# Designing a nanobody against UPF0102 protein A3D77_06570

The target was UPF0102 protein A3D77_06570, from Candidatus Gottesmanbacteria.

Target sequence: MNSPLLPHNLNLGSIGEEIASSYLQKKGFHIIDKNFRIRGGEIDLIGIWGKILIFIEVKTRIGDTFGPPEEAIDKRKLYHVTKSAEYYKLLHPHLPDTMRIDAVCISLKNDLTLEYINHYENVTG

Starting nanobody, numbered sequentially along the chain: DVQLQESGGGLVQAGGSLRLSCAASGSTSRFFIMGWWRQAPGKEREFVARIILRNDIQLADSVKGRFTISIDSAENTLALQMNRLKPEDTAVYYCFALSVGNYWGQGTQVTVSS

Modelled complex:
């Protein structure tokens, strides 16, 4: 790698989650929780949109070395997100019963300017 | 909706100093990356300095030890202190901010005479 502008300890996930949270809030989401973890799964963001409880997987890439962030969304990962979401609802029974899993994919250029943000609704259905 | 306004550019002799400021206005939540880029005549725009998540500072190798970047949280302004200026620092300097999109200022000219 011939680009020393990126510190090796840069937390790309944290940048991506902040971008995704801000993006979704501008779309009318209420972000109510972040980084929910259980044994066997995790959920990056959790929000409410109208009367729908929405669990959000955030994928972020810098440059094109590992392909676009959409390629990191797969059925096995979504299965684990689904299990974590069901458990989250059990822990929070007053939240809406209608649930959905979304993905937000964020691509940054090597100079850390934004290339795109894409929001994919209902990625399990 | 976001407007970035640079100030502080001008003409200075080599070895001198300038301080650039960038004020952000408009309705936006938060900037996750803020920084300075520059473009010399006939060259591509290049990175100078940035702050990531308000605490991780990065500087281009060509300006390390000479330039300092900071944010004034009270006024939500980004600053670039430029010391020991060289003729090769001559460029239009652009303020940049990242939130849910890329935001650029209109640029301020810095000219360093020999």
């Amino acid at each position: 790698m011939n680009s020393p502008l990126l510190p090796h300890n840069l937390n790309l996930g944290s940048i991506g989650e902040e971008i995704a949270s801000s993006y979704l809030q501008k779309k009318g989401f209420h972000i109510i929780d972040k980084n929910f973890r259980i044994r066997g799964g995790e959920i990056d963001l959790i929000g409410i949109w109208g009367k729908i409880l929405i669990f959000i997987e955030v994928k972020t890439r810098i440059g094109d070395t590992f392909g676009p962030p959409e390629e990191a969304i797969d059925k096995r990962k979504l299965y684990h997100v689904t299990k974590s979401a069901e458990y989250y609802k059990l822990l929070h029974p007053h939240l809406p019963d209608t649930m959905r899993i979304d993905a937000v994919c964020i691509s940054l250029k090597n100079d850390l300017t934004l290339e795109y943000i894409n929001h994919y609704e209902n990625v399990t259905g | 909706d976001v407007q970035l306004q640079e100030s502080g550019g001008g003409l200075v002799q080599a070895g001198g100093s300038l301080r650039l400021s960038c004020a952000a206005s408009g309705s936006t939540s938060r900037f996750f990356i803020m920084g300075w880029w520059r473009q010399a005549p006939g060259k591509e725009r290049e990175f100078v300095a940035r702050i990531i998540l308000r605490n991780d500072i990065q500087l281009a190798d060509s300006v390390k030890g000479r330039f300092t970047i900071s944010i004034d949280s009270a006024e939500n302004t980004l600053a670039l202190q430029m010391n020991r200026l060289k003729p090769e620092d001559t460029a239009v300097y652009y303020c940049f901010a990242l939130s849910v999109g890329n935001y650029w200022g209109q640029g301020t000219q810095v000219t360093v005479s020999s």

All structures and binding outcomes here were predicted by computation, and none was measured.

## Around target D111 and L112

Step 1, I33V in CDR1, gave a poorer predicted binder. The binder's I33 had packed against target L112, which valine, one carbon shorter, only grazed. Binder I52 picked up contact with L112, but apparently did not make up the difference.

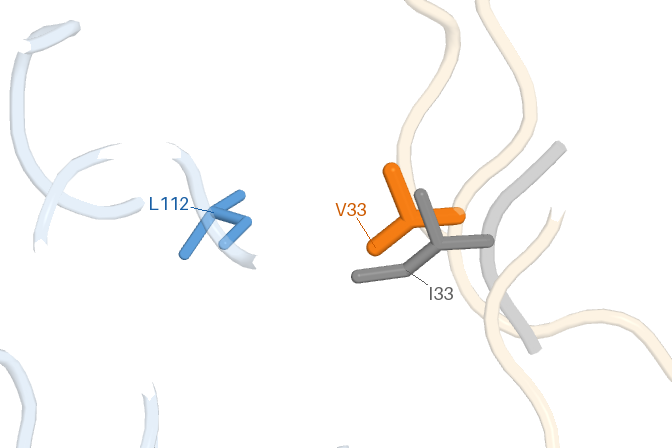
I33V beside target L112, with the old side chain in gray, the new one in orange and target residues in blue. Here and below, any dashes link polar atoms that lie close in one sampled model; some don't hold up in repeat predictions, and the text doesn't count them.

In step 2, R50K in CDR2, the modelled interface deteriorated sharply. The binder's R50 had hydrogen-bonded to the backbone of target D111 and rested against L112. Lysine kept the charge but yielded no reliable binding pose, so a positive charge alone was evidently not enough.

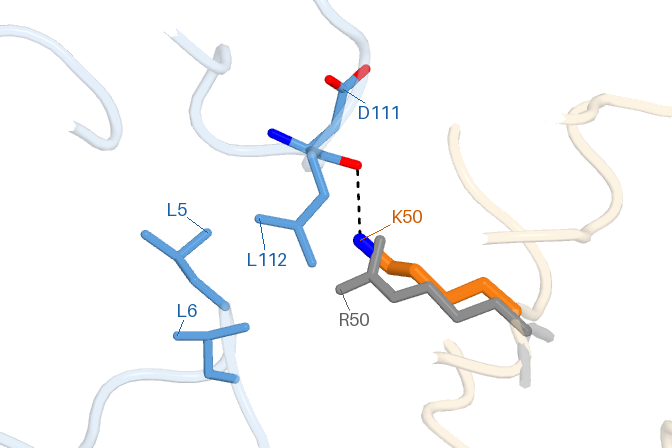
R50K with target L5, L6, D111 and L112.

## Near target L114 and K26

Step 3 combined L98Q and Y103R in CDR3 and was strongly disfavored by the calculation. Binder L98 had packed against target L114, while Y103 had brushed target K26. The variant could not be placed with confidence. A polar group on a hydrophobic patch or a positive charge near lysine might be responsible, but the two were not tested separately.

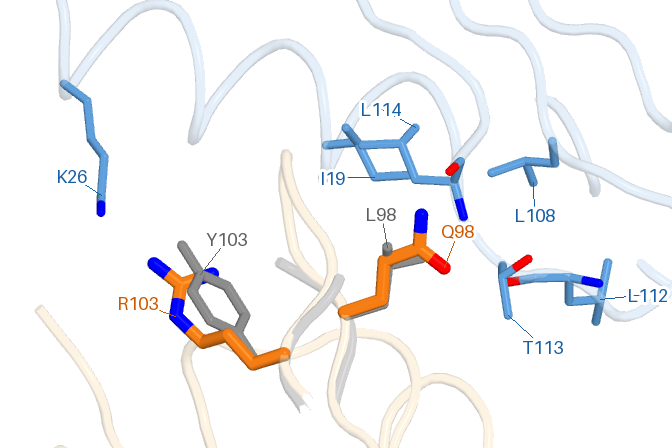
L98Q and Y103R laid onto the earlier design's pose, with target I19, K26, L108 and L112 to L114.

Step 4 paired R50K with G101L in CDR3 and produced a much poorer predicted binder. Binder G101 had made only a glancing contact with target L114, and no dependable pose remained. Since R50K had done the same alone, this said little about leucine at 101.

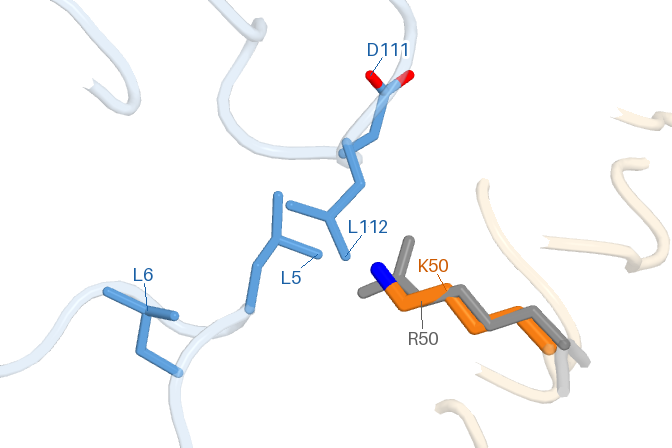
R50K with target L5, L6, D111 and L112.

## CDR1 and the helix around target E18

Step 5, R30H, left predicted binding about the same, and the baseline was kept. The binder's R30 had formed a salt bridge with target E18, whereas histidine made no lasting contact. That bridge apparently contributed little, as is common for charge pairs exposed to water.

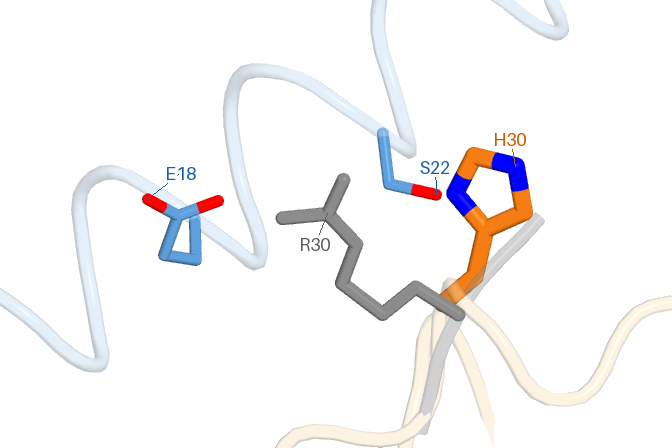
R30H with target E18 and S22.

With F32L in step 6, the modelled interface deteriorated. Binder F32 had lain across target E18, I19 and S22. Leucine held on to E18 and I19 but lost S22, suggesting that a flat ring covered this stretch of helix better than a branched chain.

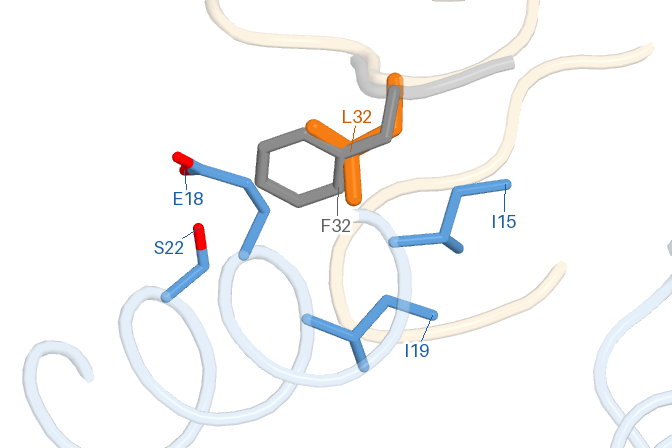
F32L with target I15, E18, I19 and S22.

## Along CDR3

Step 7, N102Y, was heavily disfavored by the calculation. The binder's N102 had packed against target T113 and L114 and hydrogen-bonded to the L114 backbone. Tyrosine gave no trustworthy pose, probably because its large ring could not stand in for a compact amide so close to the target's main chain.

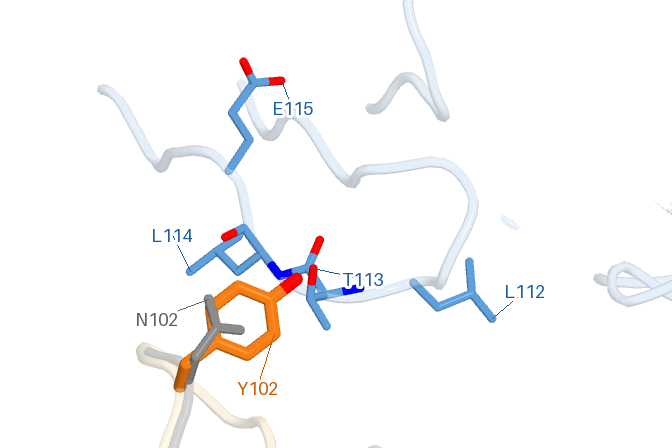
N102Y laid onto the earlier design's pose, with target L112, T113, L114 and E115.

S99L, in step 8, made a far poorer predicted binder. Binder S99 had only skimmed target I19, yet the leucine variant had no convincing pose. So faint a contact does not explain the result.

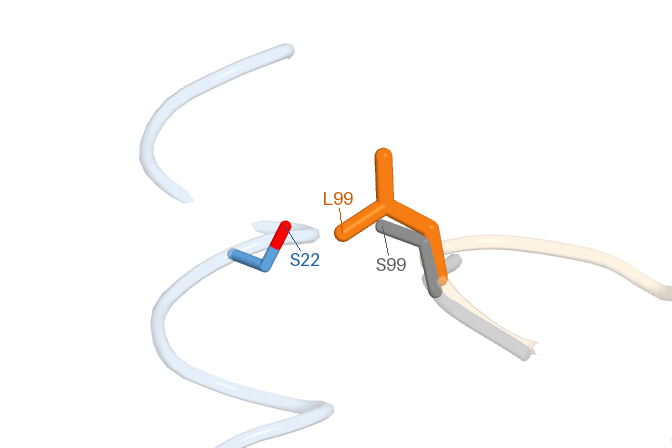
S99L beside target S22.

The calculation disfavored step 9, Y103S. The binder's light contact with target K26 disappeared, although its L53 gained packing against target E18 and its W104 against T113. The tyrosine may have mattered more for supporting the loop than for touching the target.

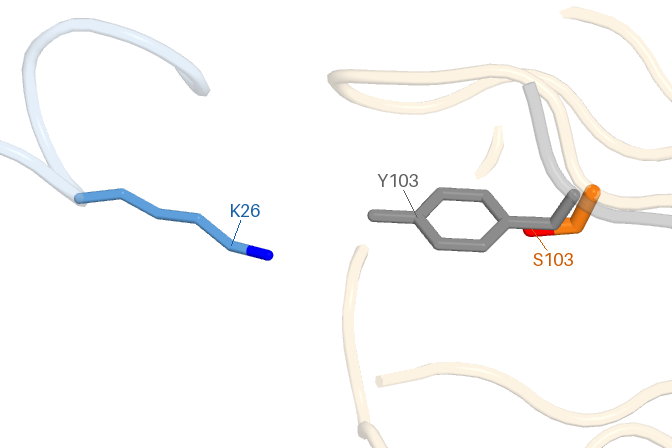
Y103S beside target K26.

In step 10, Y103P, the modelled interface deteriorated much more severely. Where tyrosine had grazed target K26, proline left the complex without a reliable pose. Proline restricts the backbone and lacks an amide hydrogen, so it may have distorted the end of CDR3.

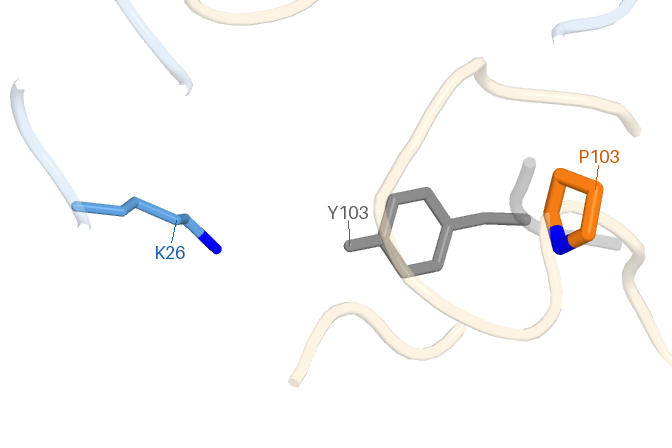
Y103P laid onto the earlier design's pose, with target K26.

## The target helix and its neighboring loop

Step 11 joined F32N to R50I and gave a much poorer predicted binder, with no dependable pose. It replaced both the ring lying on target E18, I19 and S22 and the arginine reaching target D111 and L112. Either mutation, or both, could have caused the loss.

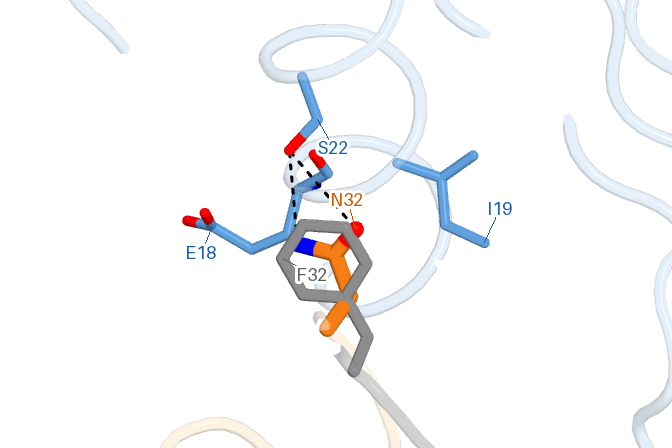
F32N with target E18, I19 and S22.

With V100T in step 12, the modelled interface improved, and this design became the baseline. Binder V100, in CDR3, had packed against target S22, Y23 and K26. Threonine kept the packing on S22 and Y23 and formed a hydrogen bond to K26. It has nearly valine's shape with a hydroxyl replacing a methyl, which plausibly suited this partly polar surface.

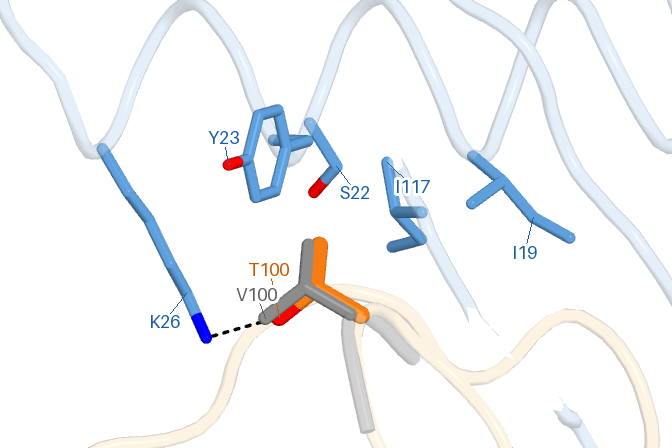
V100T with target I19, S22, Y23, K26 and I117.

Step 13, L98G, was a poorer predicted binder than the new baseline. Binder L98 had packed against target I19, T113 and L114, and glycine kept none of this. Elsewhere, binder F32 shifted from target S22 toward I15, I52 reached L112, and R54 formed a salt bridge with E18. These gains apparently could not replace a leucine bridging the target's helix and loop.

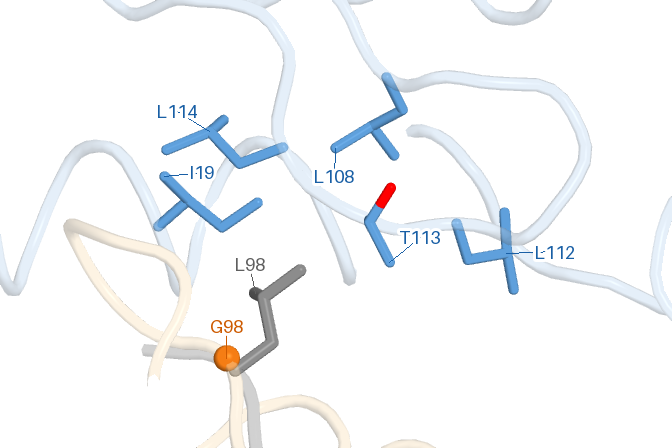
L98G with target I19, L108, L112, T113 and L114.

The calculation favored step 14, F32H, which was carried forward alongside V100T. Like phenylalanine, histidine packed against target E18 and I19, but it also hydrogen-bonded to S22 and the E18 backbone. A ring with polar nitrogens seemed to match this helix better. The gain came even though binder S29 and T100 lost their hydrogen bonds to target K26, with T100 now packing against it instead.

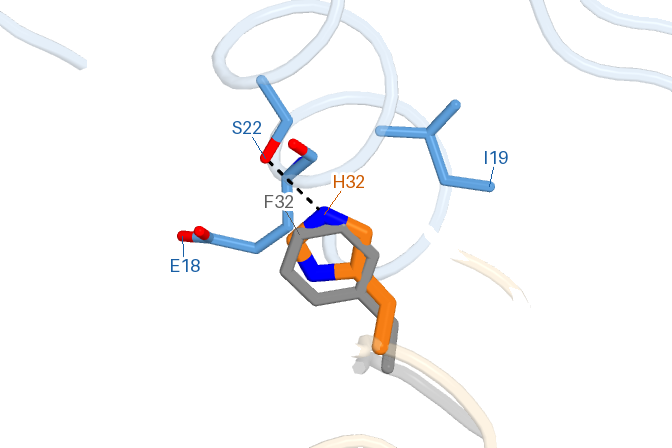
F32H with target E18, I19 and S22.

Step 15 introduced F96N and L98F in CDR3, and the modelled interface deteriorated badly. Binder F96 had rested on target T113, and L98 on I19, T113 and L114. No credible pose survived. Lost aromatic packing at 96 and crowding at 98 were both possible causes.

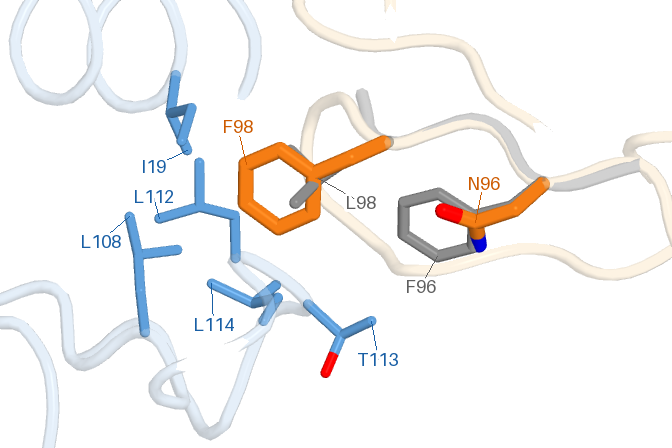
F96N and L98F laid onto the earlier design's pose, with target I19, L108 and L112 to L114.

Step 16 tried S99L on the current baseline, left predicted binding essentially unchanged, and was not kept. Serine and leucine alike only brushed target I19 and S22. Binder H32 gained packing on S22, while T100 lost it on Y23. The contrast with step 8 suggested that a mutation's cost can depend on the rest of the binder, here on T100 and H32.

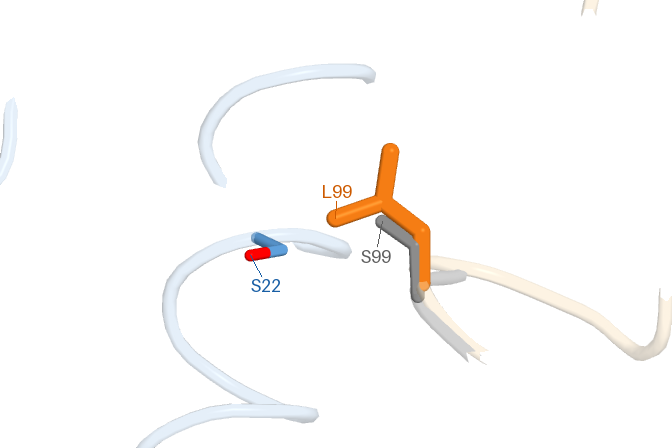
S99L beside target S22.

## Back at target D111 and L112

Step 17, I33E, gave a far poorer predicted binder. The binder's I33 had packed against target L112, and with glutamate the complex could not be confidently placed. A negative charge was probably unwelcome against a leucine and near the acidic D111.

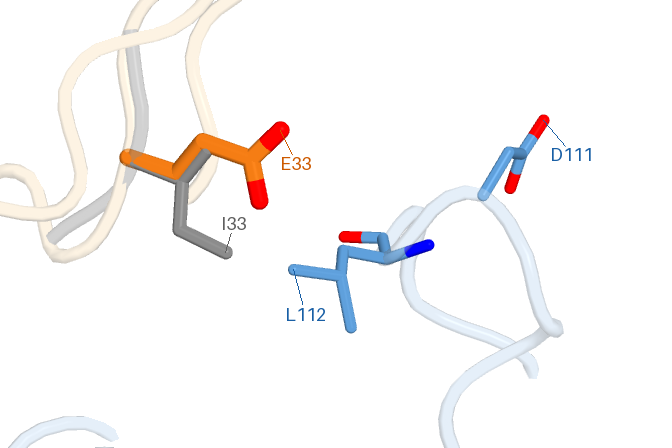
I33E laid onto the earlier design's pose, with target D111 and L112.

Step 18, T28I in CDR1 together with R50P, was favored by the calculation and became the baseline. Neither residue at binder position 28 made steady contact with the target. P50 kept the packing on target L112 but gave up arginine's hydrogen bond to the D111 backbone. The binder's framework took over, with W37 bonding to that backbone and F47 packing against D111. Binder H32 also gained packing on target S22, while L98 and N102 lost theirs on T113.

The compact proline may have let the target loop settle against the framework, which the long lysine tried earlier might have obstructed. Arginine was evidently dispensable, but neither mutation was tested alone, so the credit belongs to the pair.

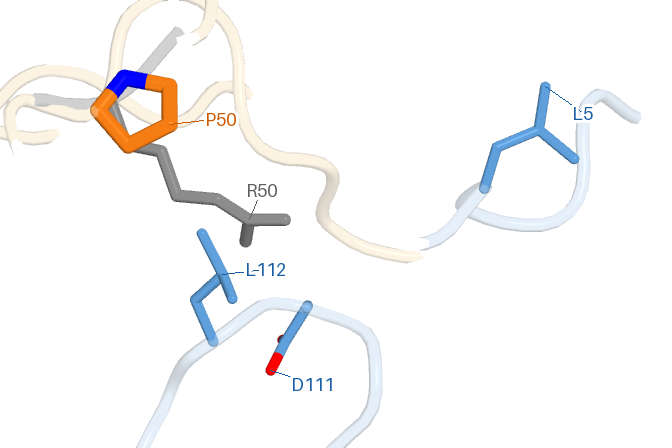
R50P with target L5, D111 and L112.

In step 19, I33P, the modelled interface deteriorated steeply. Binder I33 had by then only grazed target I15 and L112, and proline did pack against I15. Next door, however, H32 lost its packing on target I19 and its hydrogen bond to the E18 backbone, and F47 lost contact with D111. Proline probably reshaped CDR1, trading better-placed contacts for a local one.

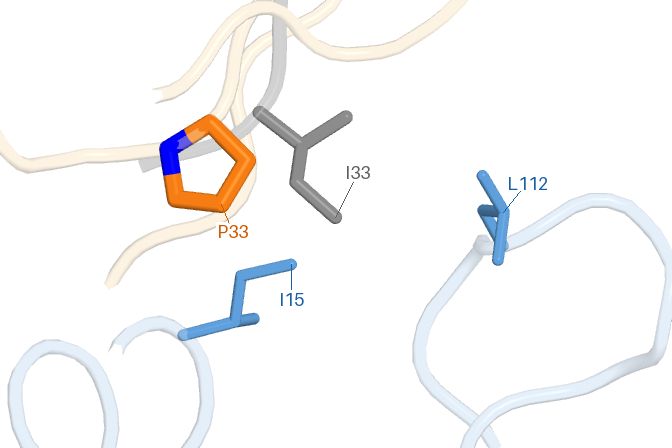
I33P with target I15 and L112.

## What this target wants from a binder

The best design came from step 18 and carried T28I, F32H, R50P and V100T. It was a far better predicted binder than the starting nanobody, with a confidently modelled interface.

Final sequence: DVQLQESGGGLVQAGGSLRLSCAASGSISRFHIMGWWRQAPGKEREFVAPIILRNDIQLADSVKGRFTISIDSAENTLALQMNRLKPEDTAVYYCFALSTGNYWGQGTQVTVSS

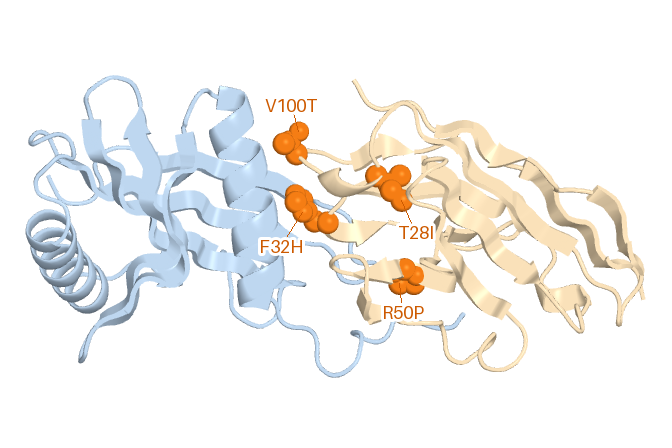
The final complex, with the target in pale blue, the binder in pale orange and side chains that differ from the start as orange spheres.

Along the target helix from S14 to K26, the predictions favor close packing with some polarity. At binder position 32 that meant a ring able to hydrogen-bond, with histidine preferred over phenylalanine and leucine behind both. At 100 it meant a small, branched, polar threonine against target S22, Y23 and K26. Binder I52 and L53 covered target I15, and D1 formed a salt bridge with K26, though none of these was varied.

At the target loop from D111 to L114, the predictions favor hydrophobic side chains combined with hydrogen bonds to the target backbone. Binder L98 bridged target I19 and L114, the compact amide of N102 bonded to the L114 backbone, and F96 and W104 lay against T113. Proline at 50, tested only alongside I28, packed on L112 while W37 and F47 engaged D111. Isoleucine at 33 and tyrosine at 103 outperformed every replacement tried, despite their light contacts.

The predictions argue against shortening or charging binder position 33, putting proline at 33 or 103, removing the side chain at 98, or placing lysine at 50 or a bulky ring at 102. Leucine at 99 was at best neutral, and the salt bridge from R30 appeared to offer little.